# Changing a minibinder against a bacterial helix-turn-helix regulator

The target is a bacterial helix-turn-helix transcriptional regulator, possibly one domain of a larger protein. The binder is a helical minibinder of 79 residues.

Target sequence: MVATEERAHGRAVTEVFELLGKRWQLRIIWELRTGAATFRELQQRCDGVSPSVLAARLQELRDAAIIEHDDGYRLTAAGDDLLTVYQPISDWTRKWRSPEP

Starting binder: MSLREHVRPAVEPRARRYNIDPRDVDFVVDWNEEVFERVRRRAGLGLSDASRERYARKFLALVFEADLEDEDTLVARLA

Modelled complex:
């Protein structure tokens, strides 16, 4: 039944938003857009986030297969795909916060 | 016993749980030591070695499991 699959998909989308809605998750993905980074580089790029919180966030992104660690942290193919949604969200936000002429 | 000796035993199990690269464990320990000592001092906790260990574990649980980064909140919760 299509409605049952749409409900399951809706729950999956909600789970993704809950994951990405934790502080630092979207920022970490963004800071990896230019290539791999070490733990300390990420800590610095994320405004000196607590290394303890950073470690937890990174493990969550690794568990979700959005990033991987192989002599540094880097986006997986899924993580790279996720980056593509940043520009549409940015465009929407600009229109939402600004009056239309 | 130094503060480092209380923080490292609590960080190392978490380093394994969160797959922290062994090369970064000292950095995580040192950072948490510095913050814990600052928070402890602000909270007025001048305690015996046994009490320091208990409060260090509580501090690390707040930071690792509860995602607390705000020092004012950490002071309030630890005190």
């Amino acid at each position: 039944m299509v409605a049952t699959e749409e409900r399951a998909h809706g729950r999956a989308v909600t789970e993704v938003f809950e994951l990405l809605g934790k502080r630092w998750q979207l920022r970490i993905i963004w800071e990896l857009r230019t290539g791999a980074a070490t733990f300390r580089e990420l800590q610095q790029r994320c405004d000196g986030v607590s290394p303890s919180v950073l470690a937890a966030r990174l493990q969550e992104l690794r568990d979700a297969a959005i990033i991987e660690h192989d002599d540094g942290y880097r986006l997986t193919a899924a993580g790279d795909d996720l980056l593509t949604v940043y520009q549409p969200i940015s465009d929407w936000t600009r229109k939402w916060r600004s009056p239309e002429p | 016993m130094s503060l480092r000796e209380h923080v490292r035993p609590a960080v190392e199990p978490r380093a394994r749980r969160y797959n922290i690269d062994p090369r970064d464990v000292d950095f995580v320990v040192d950072w948490n030591e510095e913050v814990f000592e600052r928070v402890r001092r602000r909270a007025g906790l001048g305690l015996s070695d046994a009490s320091r260990e208990r409060y260090a574990r509580k501090f690390l649980a707040l930071v690792f499991e509860a995602d607390l980064e705000d020092e004012d909140t950490l002071v309030a919760r630890l005190a």

The target's site includes the helical residues Phe39, Arg40 and Gln43 and a helical stretch from Pro51 to Arg62 with several small side chains. Loops contribute Arg23, Trp24, Ser50 and Asp71, and strands add His69 and Tyr73. Every structure and binding outcome here comes from a computed prediction, not a measurement.

Mutant 1. Changing binder Trp31 to Ile is predicted to impair binding severely. In the starting design, this helix 2 tryptophan rests against target Pro51. The mutant cannot be placed reliably on the target, perhaps because isoleucine lacks the broad aromatic face that suits a proline ring.

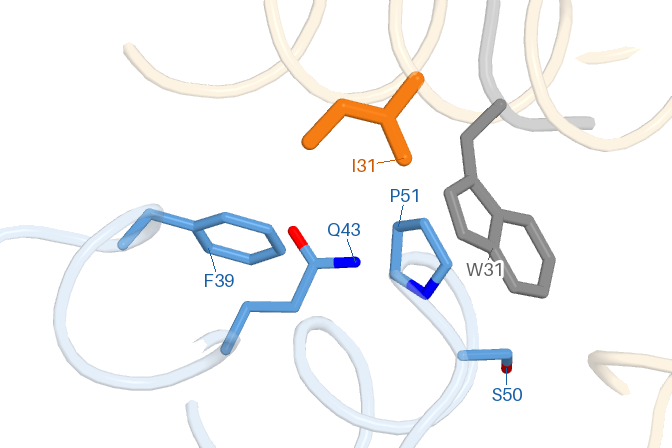
Binder Trp31 to Ile, with the old side chain gray, the new one orange, and target Phe39, Gln43, Ser50 and Pro51 blue. Dashes in these pictures mark polar contacts in a single prediction; a bond that most other predictions lack is treated as absent in the text.

Mutant 2. With binder Phe27 to His and Phe64 to Ile, predicted affinity falls far below that of the start. Phe27, in helix 2, lies against target Phe39, Arg40, Gln43 and Pro51, while Phe64, in helix 3, covers target Ser52. No dependable model of the complex emerges, and the effects of the two changes cannot be separated.

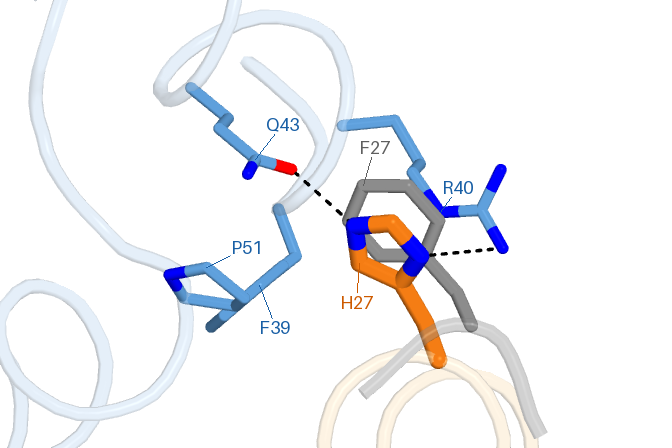
Binder Phe27 to His, with target Phe39, Arg40, Gln43 and Pro51.

Mutant 3. Binder Phe64 to Gln is predicted to diminish binding greatly. A flexible polar amide replaces the ring on target Ser52, and the binder's placement becomes uncertain. Although serine is polar, this spot seems to favor a flat, nonpolar cover.

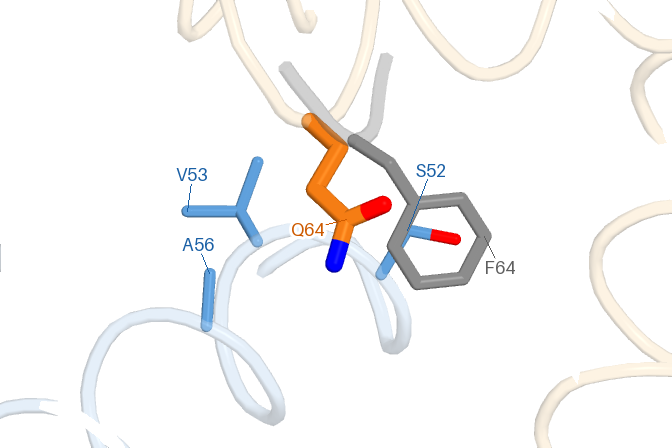
Binder Phe64 to Gln, with target Ser52, Val53 and Ala56.

Mutant 4. On changing binder Phe27 to Ala, the modelled interface deteriorates sharply. No convincing bound arrangement is found, probably because a methyl group cannot fill the ring's space among target Phe39, Arg40, Gln43 and Pro51. The starting binder remains the best design so far.

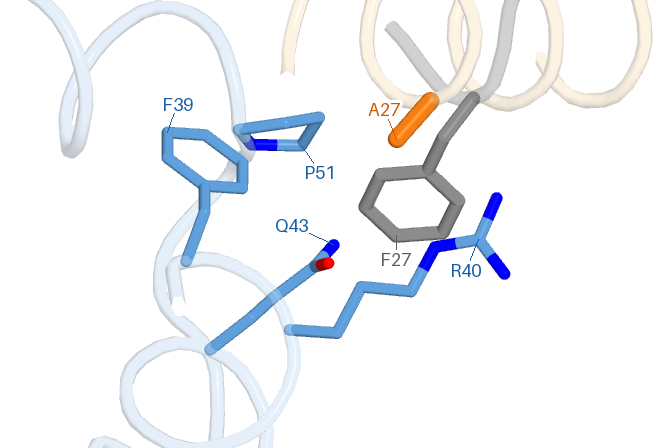
Binder Phe27 to Ala, with target Phe39, Arg40, Gln43 and Pro51.

Mutant 5. Binder Ile20 to Val and Asp21 to Pro, in the loop before helix 2, are together predicted to boost binding greatly. Asp21 only grazes target His69, whereas Pro21 nestles against target Phe39, His69 and Tyr73. Val20 keeps little of isoleucine's contact with target Ala55, and binder Glu69 loses its packing against target Ser50. Proline suits aromatic neighbors and may stiffen the loop, though neither change is tested alone. Both carry forward.

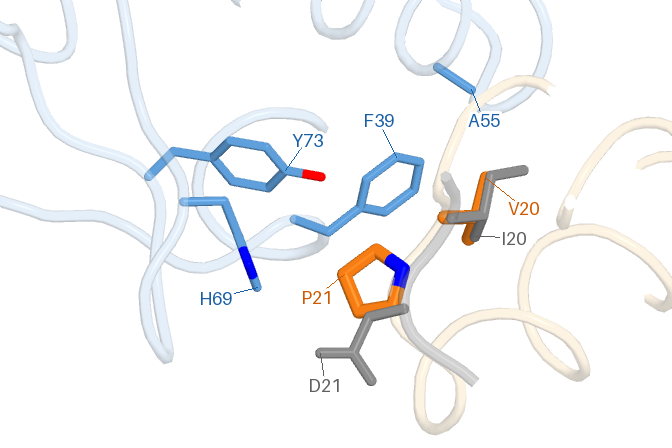
Binder Ile20 to Val and Asp21 to Pro, with target Phe39, Ala55, His69 and Tyr73.

Mutant 6. Changing binder Ala66 to Asn leaves predicted affinity about level with the best design so far. Neither side chain makes a lasting target contact from this helix 3 position, which probably explains the indifference. Ala66 stays.

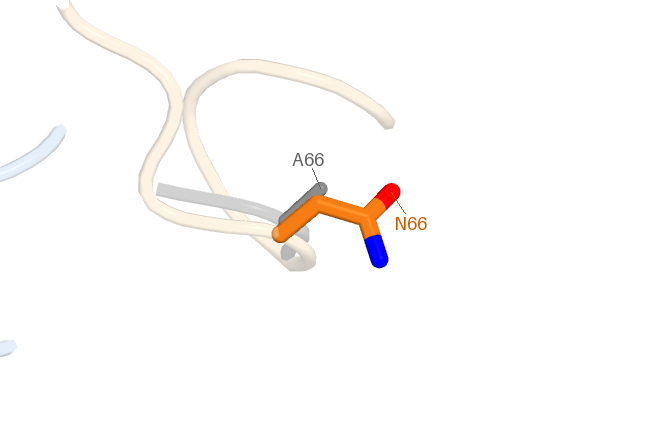
Binder Ala66 to Asn, with no target residue near enough to draw.

Mutant 7. With binder Phe64 to Tyr, predicted affinity falls steeply. Tyrosine still lies against target Ser52 and even adds a hydrogen bond to it, but binder Val63 loses contact with that serine, and binder Trp31 with target Gln43. Binder Glu69 regains its packing on target Ser50. Accommodating the hydroxyl may shift the binder at a cost the new bond cannot repay. Phe64 stays.

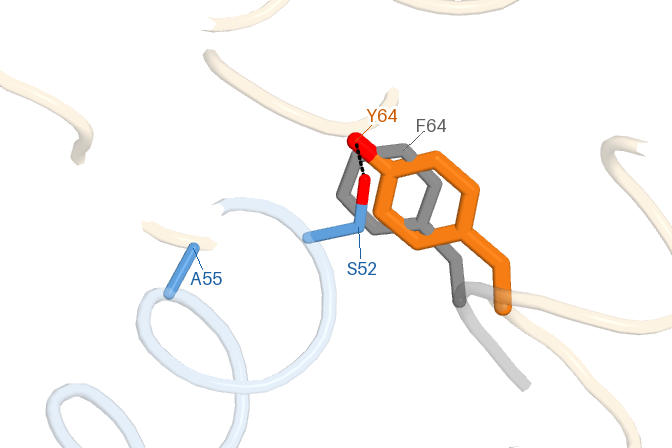
Binder Phe64 to Tyr, with target Ser52 and Ala55.

Mutant 8. Binder Arg23 to His, in helix 2, is predicted to impair binding. The salt bridge to target Asp71 disappears, and histidine merely brushes target Arg40. Packing is also lost between binder Asn19 and target Gln59, and between binder Trp31 and target Gln43. Shorter and mostly neutral, histidine is presumably a poor partner for the aspartate, and the arginine is kept.

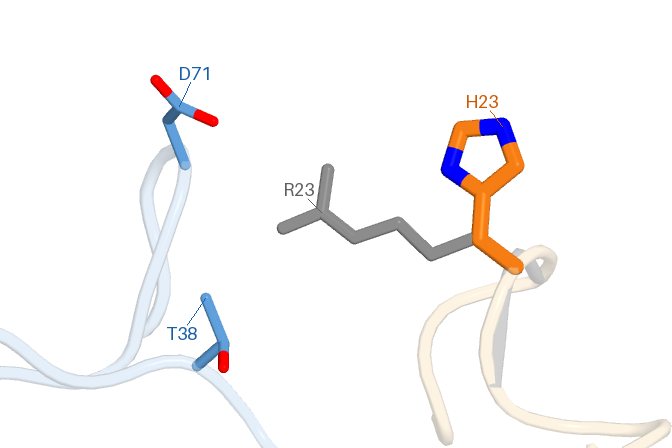
Binder Arg23 to His, with target Thr38 and Asp71.

Mutant 9. On changing binder Val63 to Thr in helix 3, the modelled interface improves. Valine sits against target Ser52, while threonine only skims target Ser52 and Val53. A similarly shaped but more polar residue may suit this neighborhood, though the contacts do not explain the gain. Thr63 joins the best design so far.

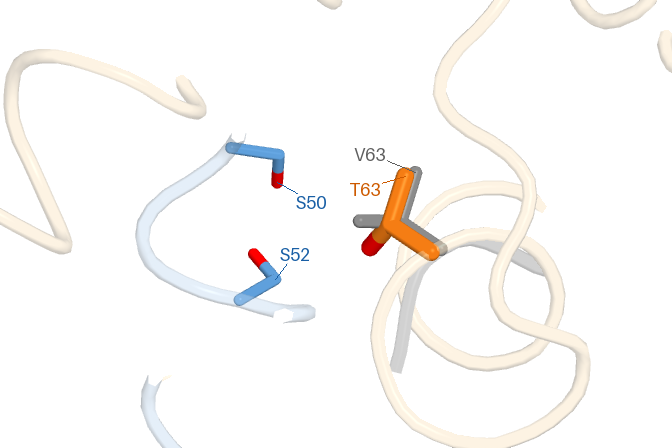
Binder Val63 to Thr, with target Ser50 and Ser52.

Mutant 10. Binder Val20 to Tyr and Glu69 to Trp are together predicted to diminish binding severely. From its loop, Glu69 forms a salt bridge with target Arg23, hydrogen-bonds to target Trp24 and the Ser50 backbone, and leans on Trp24 and Val53. Val20 hardly reaches target Ala55. The mutant has no reliable placement, which could reflect the missing carboxylate, the added bulk at either position, or both.

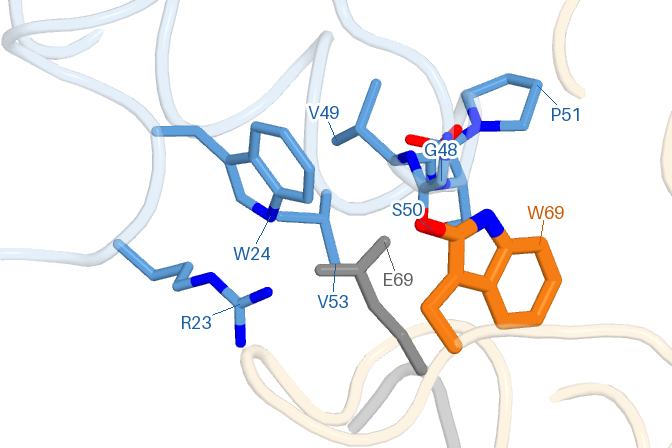
Binder Glu69 to Trp, with target residues including Arg23, Trp24, Ser50 and Val53.

Mutant 11. With binder Phe64 to Gly and Glu69 to Asp, the modelled interface deteriorates greatly. Glycine gives up the contact with target Ser52. Aspartate keeps the salt bridge to target Arg23 and touches Ser50 and Val53, but lacks the hydrogen bonds, plausibly because it is shorter. Binder Asn19 and Trp31 also lose packing against target Gln59 and Gln43, respectively. Either change could be responsible, and neither is kept.

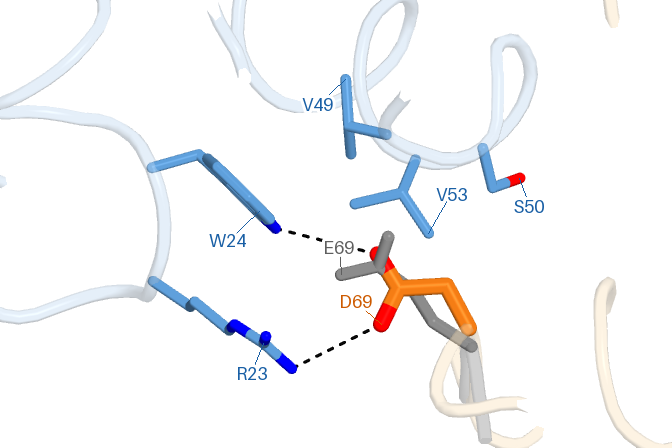
Binder Glu69 to Asp, with target Arg23, Trp24, Val49, Ser50 and Val53.

Mutant 12. With binder Asp67 to Gly, in the loop after helix 3, predicted affinity rises. The salt bridge to target Arg57 gives way to faint contact with target Val53 and Arg57, and binder Trp31 parts from target Gln43. These losses do not account for the result, but glycine's backbone freedom may let the loop relax. Gly67 carries forward.

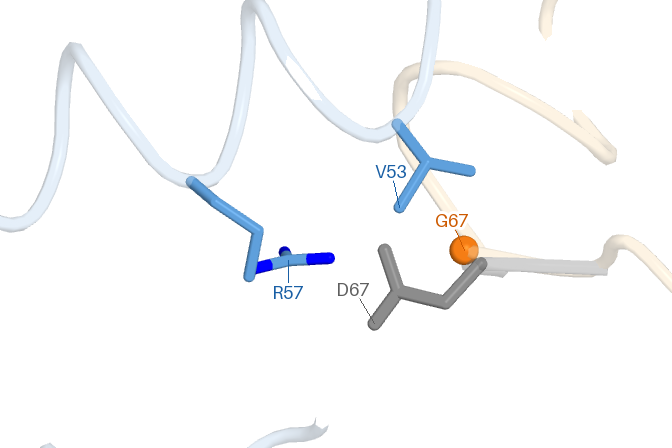
Binder Asp67 to Gly, with target Val53 and Arg57.

Mutant 13. Changing binder Tyr18 to His in helix 1 is predicted to diminish binding. Tyrosine spans target Ala55, Ala56 and Gln59, whereas histidine reaches only the alanines. The larger ring probably covers this helix face more fully, and it is retained.

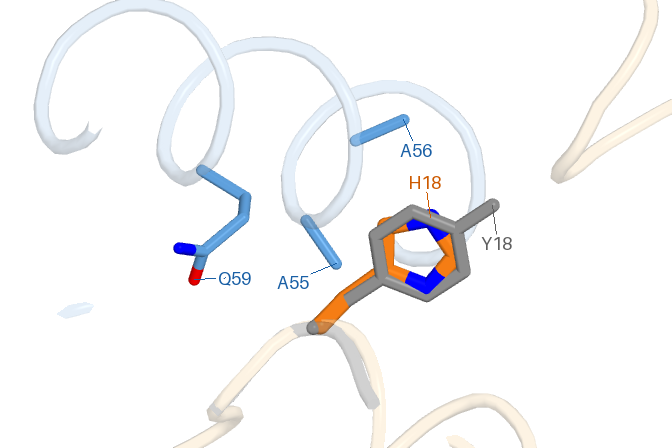
Binder Tyr18 to His, with target Ala55, Ala56 and Gln59.

Mutant 14. Binder Gly67 to His and Glu69 to Ile are together predicted to impair binding greatly. His67 gains a hydrogen bond to target Arg57, and binder Val28 meets target Pro51. Ile69, however, retains only packing against target Ser50. Losing glutamate's polar network is a likely cause, although replacing the glycine may also matter. Both changes are dropped.

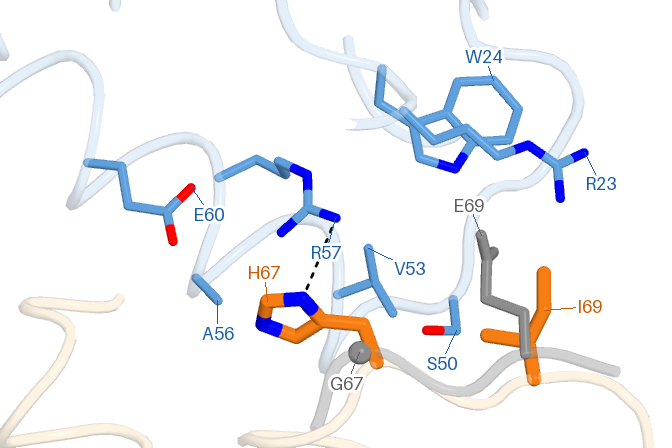
Binder Gly67 to His and Glu69 to Ile, with target residues including Arg23, Trp24, Ser50 and Arg57.

Mutant 15. On changing binder Phe64 to Lys, predicted affinity falls sharply. Lysine finds no stable contact in place of the ring on target Ser52. Binder Glu69 also loses its hydrogen bond to the target Ser50 backbone, although binder Val28 gains contact with target Pro51. Taken with the earlier substitutions, this suggests that both the shape and the nonpolar character of Phe64 matter, and it stays.

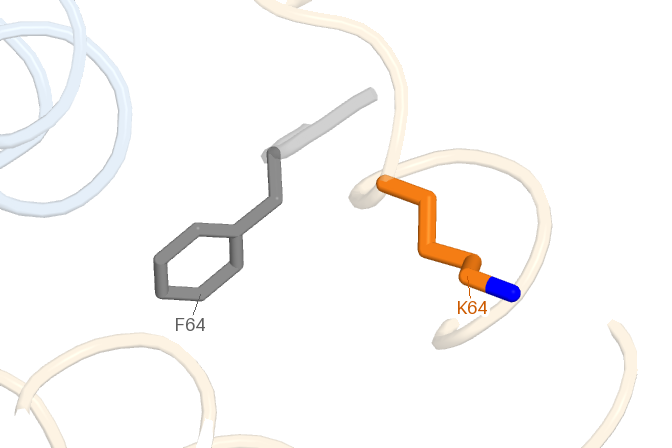
Binder Phe64 to Lys, with the old binder laid onto the new pose and no target residue near enough to draw.

Mutant 16. Binder Glu34 to Arg leaves the modelled interface essentially unchanged. Neither residue consistently engages the target from this helix 2 position, so even a charge reversal appears to be tolerated. Glu34 is kept.

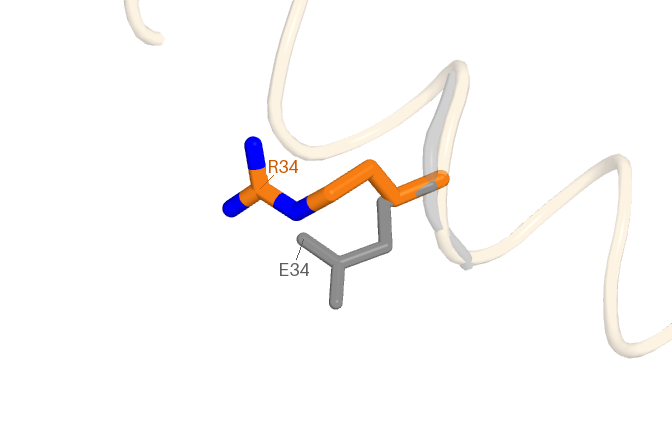
Binder Glu34 to Arg, with no target residue close enough to show.

Mutant 17. With binder Phe27 to Ala and Glu69 to Arg, predicted affinity falls far below that of the best design so far. No trustworthy complex is obtained. Removing the ring beside target Phe39 and Pro51 is already very costly in mutant 4. Arginine may also repel target Arg23, the glutamate's partner, but its share is unknown.

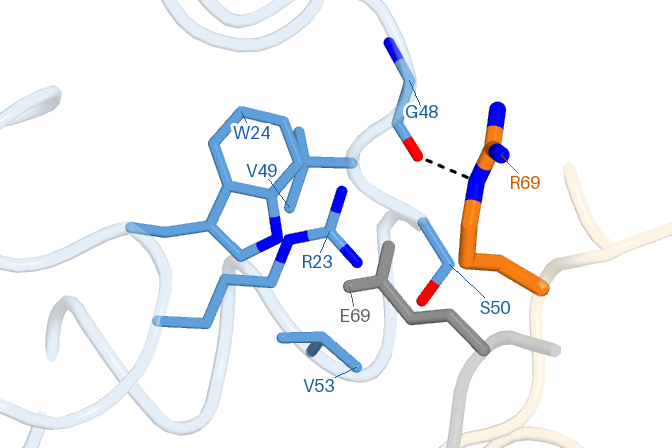
Binder Glu69 to Arg, with target residues including Arg23, Trp24, Ser50 and Val53.

The best design overall is mutant 12, which carries Ile20 to Val, Asp21 to Pro, Val63 to Thr and Asp67 to Gly. Its interface is modelled with confidence, and its predicted binding is far better than that of the start.

Final binder: MSLREHVRPAVEPRARRYNVPPRDVDFVVDWNEEVFERVRRRAGLGLSDASRERYARKFLALTFEAGLEDEDTLVARLA

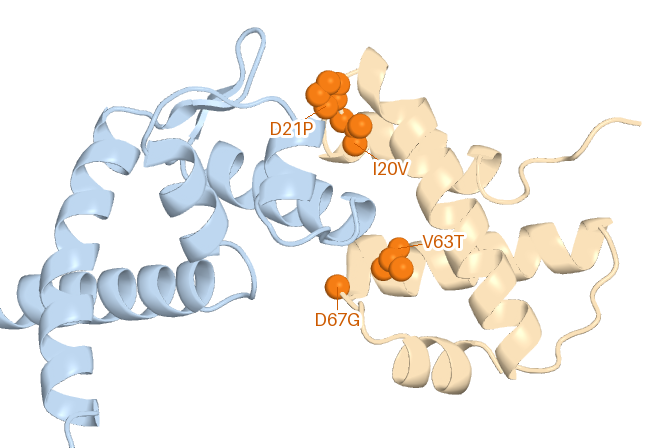
The final complex, with the target pale blue, the binder pale orange and the side chains that differ from the start as orange spheres.

The predictions favor a binder that lays aromatic rings on the target's helices: Phe27 between target Phe39 and Pro51, Trp31 on Pro51, Phe64 on Ser52, and Tyr18 across Ala55, Ala56 and Gln59. They also favor binder Pro21, together with Val20, with the proline against target Phe39, His69 and Tyr73. The preferred charges are binder Arg23 facing target Asp71 and, apparently, binder Glu69 reaching target Arg23, Trp24 and Ser50, although Glu69 is never changed alone. Threonine at binder position 63 and glycine at 67 are favored despite their light contacts.

The predictions argue against shrinking the interface rings, adding polarity at binder position 64, or replacing binder Arg23 or Glu69. The changes at binder positions 34 and 66 offer little, and an extra hydrogen bond or salt bridge does not by itself mean higher predicted affinity.